# Nanobody variants against a DUF3846 domain-containing protein

The target was a DUF3846 domain-containing protein: MKTVKVTTDNKVSIIDVDFSDFKSIQQAIGGSFETVHTQLMADYFKNPSVIMLVDEEGLVKGLSENALGCALYGTARHGYPIVGDLIFGIVVGEDIVGPENPEAMIERLIGTFIGLKRV

The starting nanobody, numbered sequentially along its chain, was: EVKLVESGGGLVQPGGSLRLSCAASGRISSFSYVGWYRQTPGKQRDLVAGIFGQSLIIYGDSVKGRFTISRDNTKNTVYLQMNSLKPEDTAVYYCAAARDFVLYLSEADYWGQGTQVTVSS

The two are predicted to dock like this:
Amino acid sequence: MKTVKVTTDNKVSIIDVDFSDFKSIQQAIGGSFETVHTQLMADYFKNPSVIMLVDEEGLVKGLSENALGCALYGTARHGYPIVGDLIFGIVVGEDIVGPENPEAMIERLIGTFIGLKRV
Amino acid sequence: EVKLVESGGGLVQPGGSLRLSCAASGRISSFSYVGWYRQTPGKQRDLVAGIFGQSLIIYGDSVKGRFTISRDNTKNTVYLQMNSLKPEDTAVYYCAAARDFVLYLSEADYWGQGTQVTVSS
């Protein structure tokens, strides 16, 4: 399936991920993953099923902050930052799938957040 | 302690331009977030533009393509260039900053006292 990846240096791309295969997800993120969902992100995408998948050990690894991830997470002054590369997913029942229109997702992000570079 | 002081507000005709400046008493390079907000009487502060980290920028929908935010860390200053101004842009404009990495858009640590912008013929 296709999804959008965002790196810590603000590069965005469409990548293939098999969301049924944790190794495919791990290759995309660079490690074991956790899921993140917020109301801010649901409102921004107008879709309550959108999640970010991030490295669950990113803070311990000392990974760089992901500015887009932090912006969509809405980390208050007391929350943990989003670090490392991230990918988006859509929760459908018990499954995670790619967005229906990854091109529209990347265009929305680039239209909102200046400084993203499509690669 | 950081103080933020806005300047550059005033009265301008529709279609005109203004440039707002926000001078900081501390080093703005140490802030993970800087931004501009505006408020009309009886309403909440709305996001105008923000910079996450040093280079990731967001604009409010109503100002995209007309306004440009920038920061100059050597001058400890954040700018807002406002072009093609409309009566709807009339508001008090506030500069905001936060030391923590990336803030929720409405919750900055430091706020200026505001500068009035009035767009009227």

Every structure and every statement about binding below came from prediction rather than measurement.

## 1. L56A+L103K

The nanobody's L56, in CDR2, lay against target residues A67, L68, F113, G115 and L116, whereas its L103, in CDR3, had no steady partner. In the presence of L56A+L103K, predicted binding appeared diminished, and the starting design remained the current lead. The mutant could not be placed reliably on the target. Either a smaller nonpolar side chain or a new charge could have been responsible.

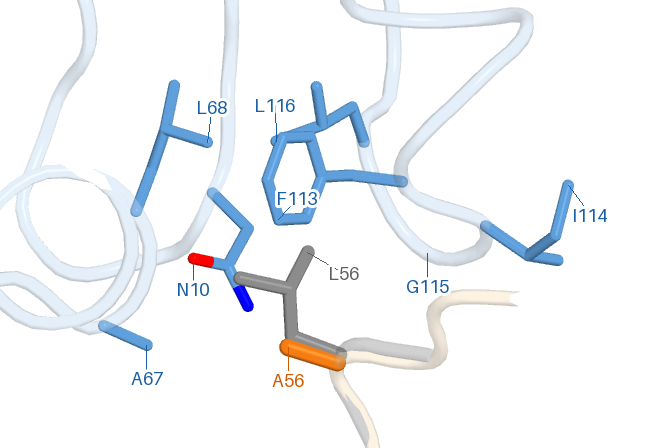
L56A is laid onto the earlier pose near target A67, L68, F113 and L116, with the old side chain gray, the new one orange and target residues blue. Throughout, dashed lines are the polar contacts of just the one model drawn; some don't hold up in repeat predictions, and the text doesn't count them.

## 2. D100Y

D100 in CDR3 rested against target R77. Judged against the current lead, D100Y conferred improved predicted binding and was carried forward. The tyrosine met target A76, G79 and P81, and nanobody S32 gained a hydrogen bond to target E65. A broad ring probably covered this surface of small residues and proline better than a short carboxylate could.

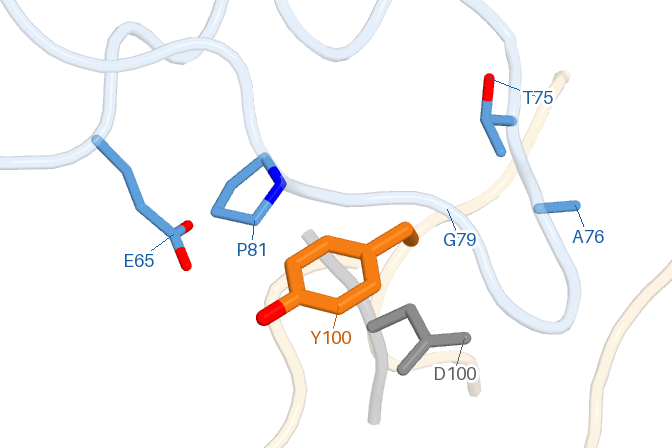
D100Y is shown near target A76, G79 and P81, with the old binder laid onto the new pose.

## 3. L103I

The nanobody's L103 still lacked a consistent contact. Upon mutation to isoleucine, the complex was predicted to form about as readily, and leucine was kept. I103 reached target F113, but that nonpolar contact apparently added little in this setting.

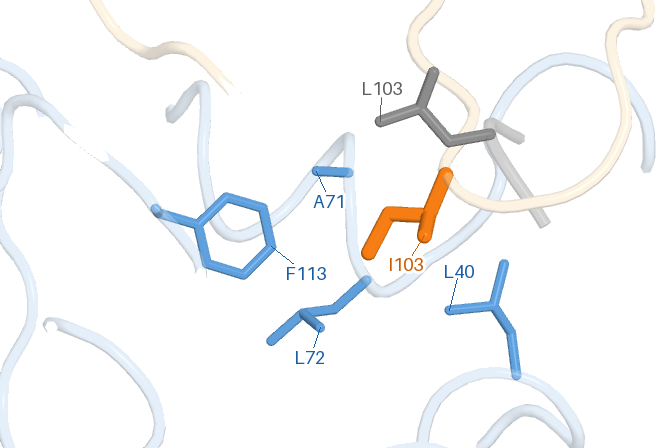
L103I is shown with target L40, A71, L72 and F113.

## 4. A108D

A108 in CDR3 had no regular partner on the target. With A108D present, modelled binding appeared essentially unaffected, and the mutation was not retained. The aspartate only grazed target R77, while nanobody V102 came against target T75. The opposite charges may have met too loosely to matter.

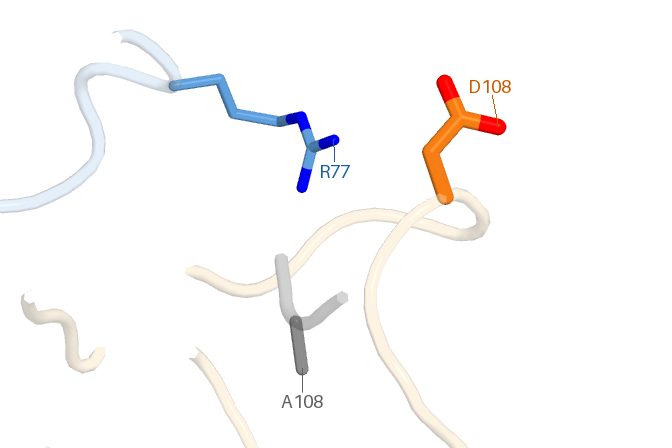
A108D is shown beside target R77, with the old binder superimposed on the new pose.

## 5. F52Y

F52 in CDR2 touched target A71 and F113. Relative to the current lead, F52Y improved computed binding, and it joined D100Y in the design. Y52 lay against target A67. Nanobody R99 formed a salt bridge with target E65, which also met nanobody Y100 and lost its hydrogen bond to nanobody S32. The binder's L56 exchanged target A67 and L68 for N10. The benefit may have come from this wider rearrangement, since the added hydroxyl showed no hydrogen bond to the target.

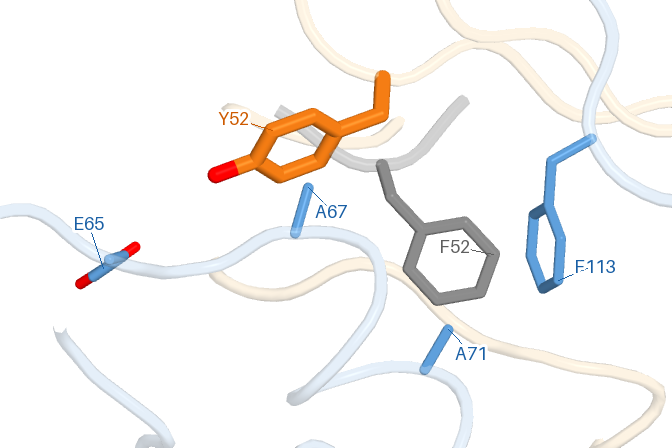
F52Y is shown among target E65, A67, A71 and F113.

## 6. L103I

In the lead carrying Y52, nanobody L103 nestled among target Y44, A71, L72 and F113. Upon L103I, the modelled complex formed less readily, so leucine stayed. Isoleucine kept only A71 of those partners, and nanobody F101 lost target A67 and F113. Branching nearer the backbone probably fitted this arrangement less well, although the same mutation had been neutral alongside F52.

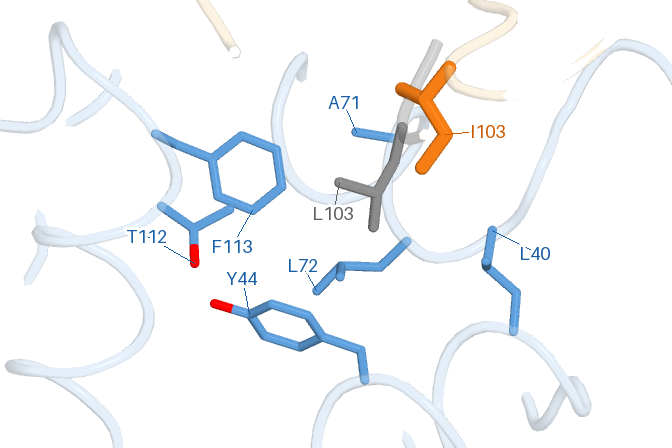
L103I is shown with target Y44, A71, L72 and F113.

## 7. I58D

I58 in CDR2 leaned on target T112. In the presence of I58D, predicted binding appeared greatly diminished, and the lead was unchanged. No dependable bound arrangement emerged. A plausible reason is that aspartate removed nonpolar surface and introduced a charge that would be costly to shield from water.

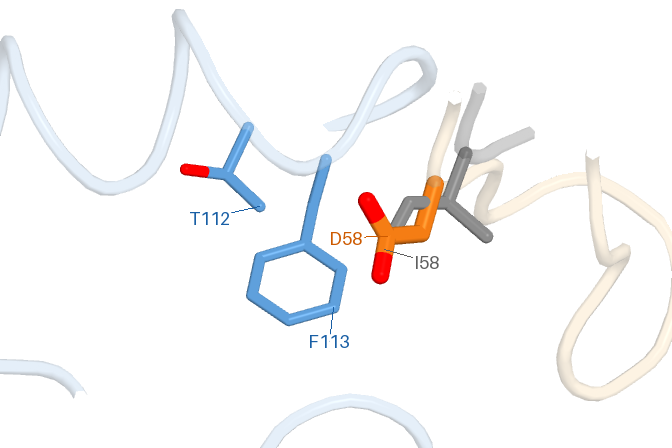
I58D is shown next to target T112 and F113.

## 8. Y104G

Y104 in CDR3 lay against target Y44. Judged against the current lead, Y104G conferred much weaker predicted binding and was set aside. Glycine made no lasting contact, and nanobody R99 and Y100 both parted from target E65. Removing the side chain probably cost direct packing and also loosened the loop.

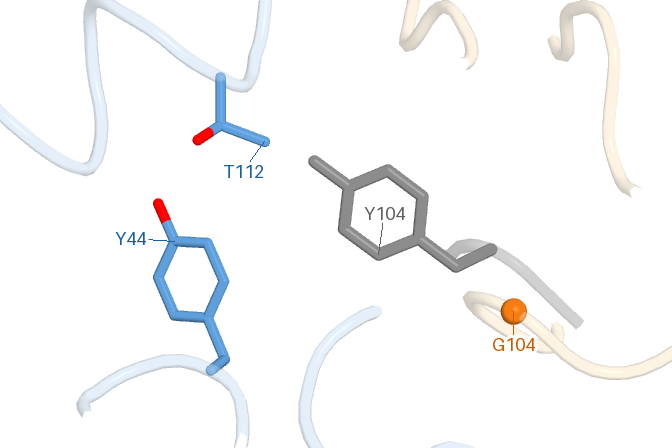
Y104G is shown with target Y44 and T112.

## 9. Y100F+F101L

In CDR3, Y100 touched target E65, T75 and P81, while F101 touched target A67, A71 and F113. Upon Y100F+F101L, the complex was predicted to form far less readily, and neither mutation was kept. The nanobody shifted on the target: F100 met target Y80 and P81, L101 merely brushed target G74, and nanobody R99 lost its salt bridge. The missing hydroxyl at 100, the missing ring at 101, or both could have unseated the loop.

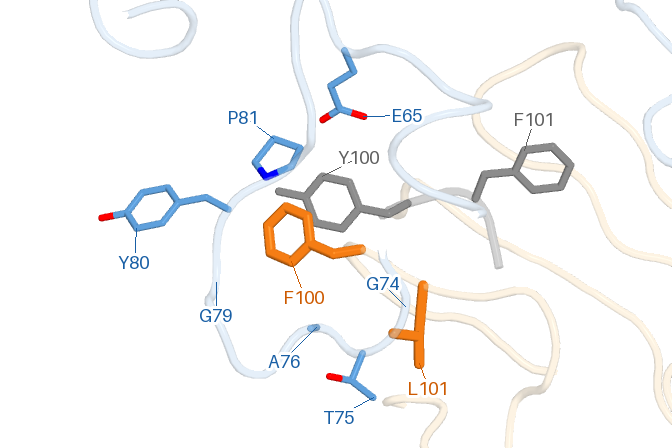
Y100F+F101L is shown near target E65, G74, Y80 and P81.

## 10. L103M

The lead's L103 occupied the patch formed by target Y44, A71, L72 and F113. With L103M present, computed binding appeared sharply reduced, and the lead stood. Methionine retained Y44 and F113 but not A71 or L72, and the salt bridge from nanobody R99 disappeared. An unbranched, flexible chain seemed to fill this site poorly despite being nonpolar.

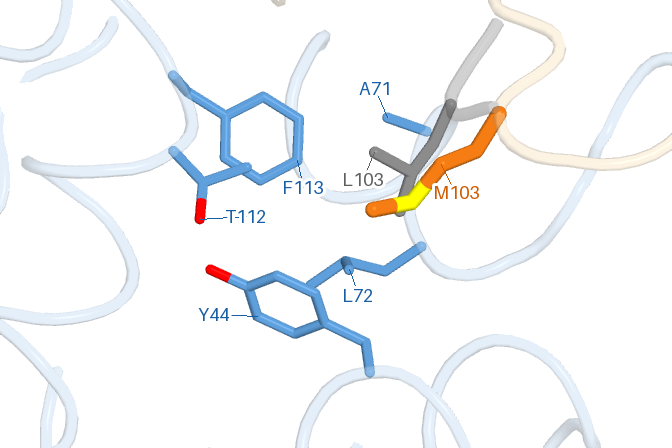
L103M is shown among target Y44, A71, L72 and F113.

## 11. Y104V

The nanobody's Y104 had target Y44 as its partner. Compared with the current lead, Y104V gave greatly diminished predicted binding and was dropped. Valine only skimmed target L40, and nanobody R99 and Y100 again lost target E65. Taken with the glycine mutant, this suggested that position 104 needed enough length to reach target Y44.

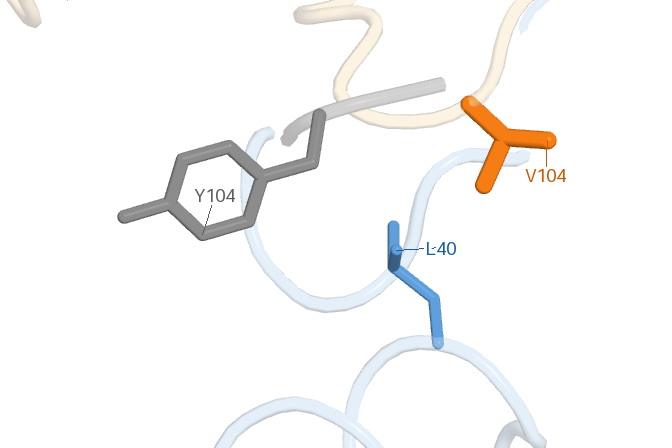
Y104V is shown beside target L40, with the old binder laid onto the new pose.

## 12. L56I+I57W

In CDR2, L56 contacted target N10, F113, G115 and L116, and I57 shared a main-chain hydrogen bond with target I114. Upon L56I+I57W, the modelled complex formed much less readily, and the pair was discarded. The mutant had no trustworthy placement. A bulky indole might have disturbed the backbone pairing, but this mutant alone could not separate the two mutations.

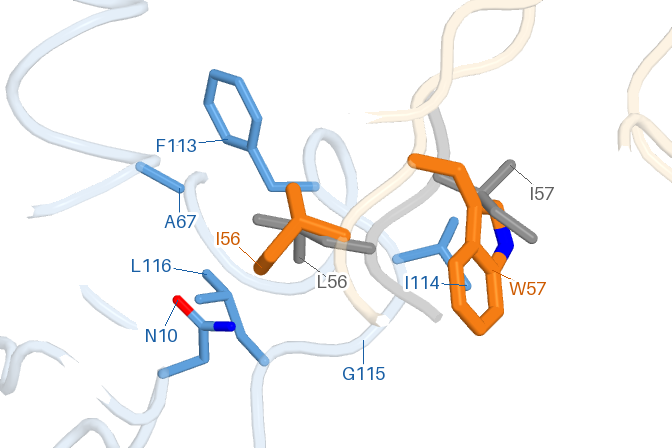
L56I+I57W is shown with target N10, F113, I114, G115 and L116.

## 13. R99K

R99 in CDR3 formed the salt bridge with target E65. In the presence of R99K, predicted binding appeared diminished, so arginine was retained. Lysine found no stable partner, and nanobody F101 and L103 lost target A67 and A71, respectively. Positive charge alone seemed insufficient, perhaps because the bridge depended on arginine's longer reach and flat guanidinium group.

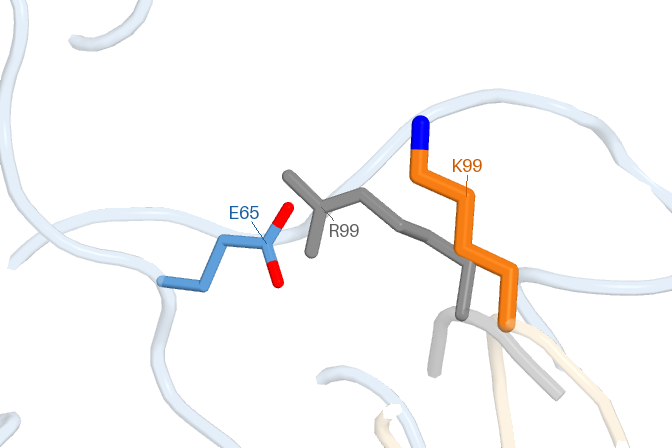
R99K is shown with target E65.

## 14. Y100H

The nanobody's Y100 lay against target E65, T75 and P81. Judged against the current lead, Y100H conferred far poorer computed binding and was not adopted. Histidine made only glancing contact with E65, and the neighbouring salt bridge from nanobody R99 was lost. The smaller, more polar ring probably could not span the surface that tyrosine covered.

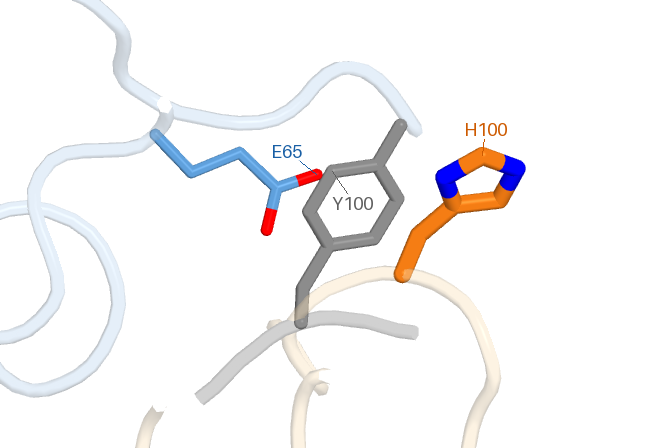
Y100H is shown near target E65, with the old binder superimposed on the new pose.

## 15. Y52I+L103I

Nanobody Y52 touched target A67, and nanobody L103 touched target Y44, A71, L72 and F113. Upon Y52I+L103I, the complex was predicted to form more readily, and this mutant, still carrying D100Y, became the current lead. I52 now met target F113, while I103 lay against target Y44, A71 and L72 and made a main-chain hydrogen bond with A71. Nanobody S55 and Y100 gained hydrogen bonds to target N10 and E65, respectively, although nanobody F101 lost target A67 and F113.

Because L103I alone had been unfavorable beside Y52, the change at 52 made the difference between those two mutants. The smaller residue may have let both loops settle differently. Whether I103 was also needed remained unknown, as Y52I was never examined alone.

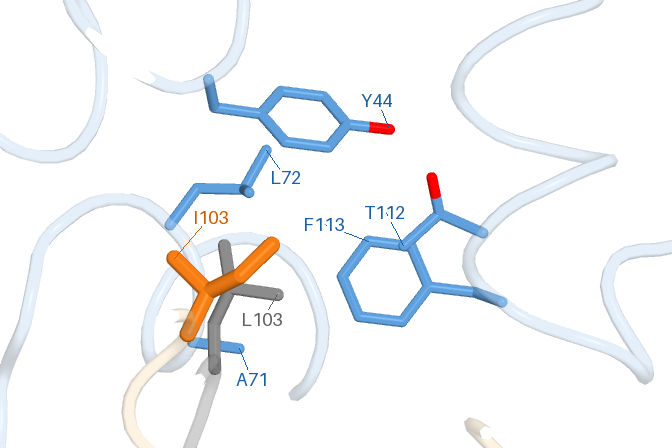
The L103I mutation of this pair is shown with target Y44, A71, L72 and F113.

## 16. L56I

The binder's L56 still contacted target N10, F113, G115 and L116. With L56I present, modelled binding appeared largely unaffected, and leucine stayed. Isoleucine kept the same partners, though nanobody S55 lost its hydrogen bond to target N10. This tolerance pointed toward I57W as the likelier liability in mutant 12, although the lead had changed in between.

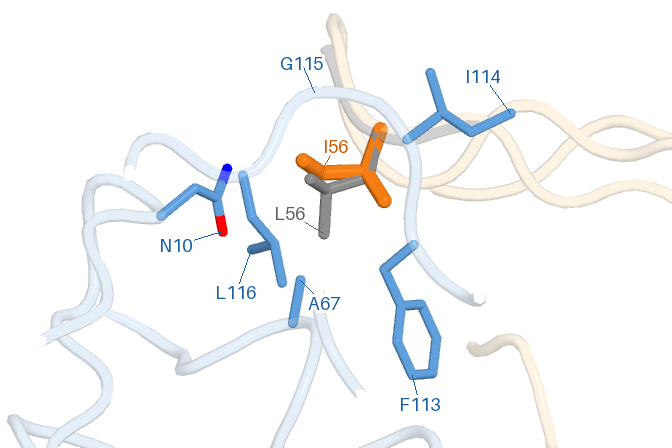
L56I is shown among target N10, F113, G115 and L116.

## 17. Y59W

Y59 in CDR2 rested on target I114. Relative to the current lead, Y59W weakened predicted binding and was left out. Tryptophan scarcely reached I114, and the hydrogen bond between nanobody S55 and target N10 disappeared. The larger ring system presumably could not lie as closely against the target loop.

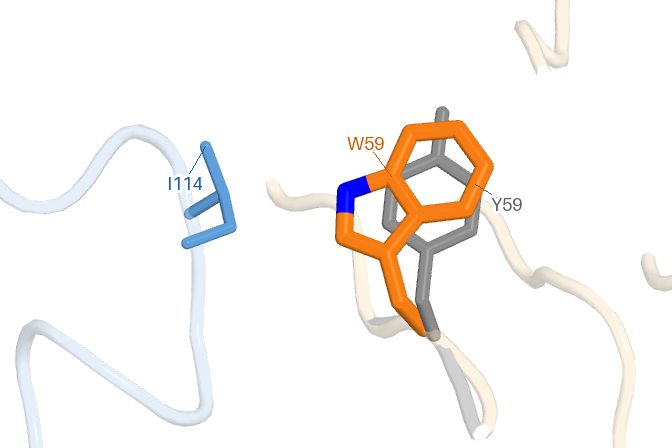
Y59W is shown beside target I114.

## 18. V102W

V102 in CDR3 sat against target G74 and A76. Upon V102W, the modelled complex formed far less readily, and valine was kept. Tryptophan made only marginal contact with target C70 and A71. Nanobody I103 lost target A71 and L72, and nanobody R99 lost its salt bridge. The indole was probably too large for valine's place and displaced the surrounding loop.

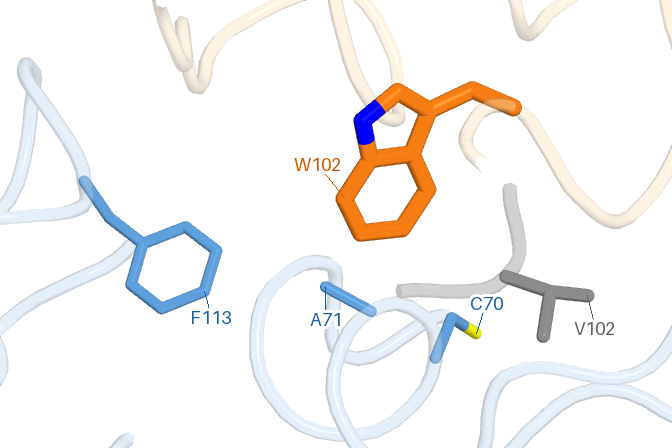
V102W is shown near target C70, A71 and F113, with the old binder laid onto the new pose.

## 19. Y104R

In the current lead, Y104 touched target D43 and Y44. In the presence of Y104R, predicted binding appeared about the same, and tyrosine was retained. Arginine lay against the same residues, although nanobody S55 lost its bond to target N10 and nanobody V102 left target G74. Set beside glycine and valine, this result suggested that reach mattered more here than aromatic character.

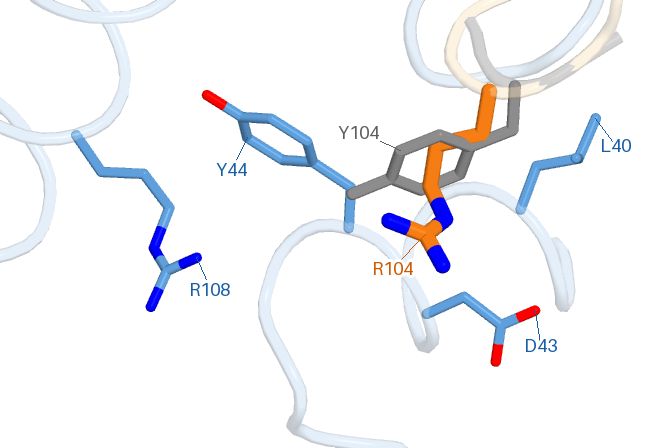
Y104R is shown with target L40, D43, Y44 and R108.

## The preferred design and the target's requirements

The highest-ranked design carried Y100, I52 and I103, amounting to F52I+D100Y+L103I, and was predicted to bind far better than the starting nanobody.

Its sequence was: EVKLVESGGGLVQPGGSLRLSCAASGRISSFSYVGWYRQTPGKQRDLVAGIIGQSLIIYGDSVKGRFTISRDNTKNTVYLQMNSLKPEDTAVYYCAAARYFVIYLSEADYWGQGTQVTVSS

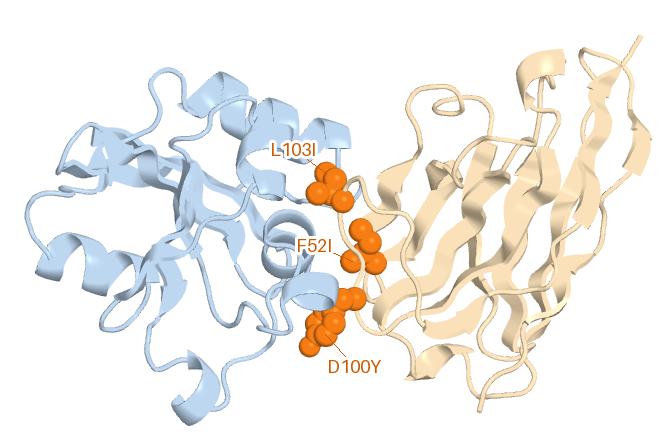
The whole final complex is shown with the target pale blue, the binder pale orange and the side chains that differ from the start as orange spheres.

The predictions favored a largely nonpolar CDR2 laid along target residues T112 to L116. Leucine or isoleucine served at binder position 56, while I57 paired its backbone with target I114, I58 covered target T112, and Y59 rested on target I114. At binder position 52, isoleucine against target F113 ranked best when accompanied by I103, so these two positions were best judged together.

In CDR3, the predictions favored arginine at 99 and tyrosine at 100, both engaging target E65, and a compact valine at 102 beside target G74 and A76. Position 103 called for a branched aliphatic side chain against target Y44, A71 and L72. Position 104 called for a long one, tyrosine or arginine, that reached target D43 and Y44.

On the binder, the predictions disfavored aspartate at 58, tryptophan at 59 or 102, lysine at 99, aspartate or histidine at 100, methionine at 103, and short residues at 104. L56A+L103K, L56I+I57W and Y100F+F101L were unfavorable as pairs. Many of the largest predicted losses coincided with loss of the salt bridge between nanobody R99 and target E65, even when the mutation lay several residues away, which suggested that each CDR3 side chain had to suit the seating of the whole loop.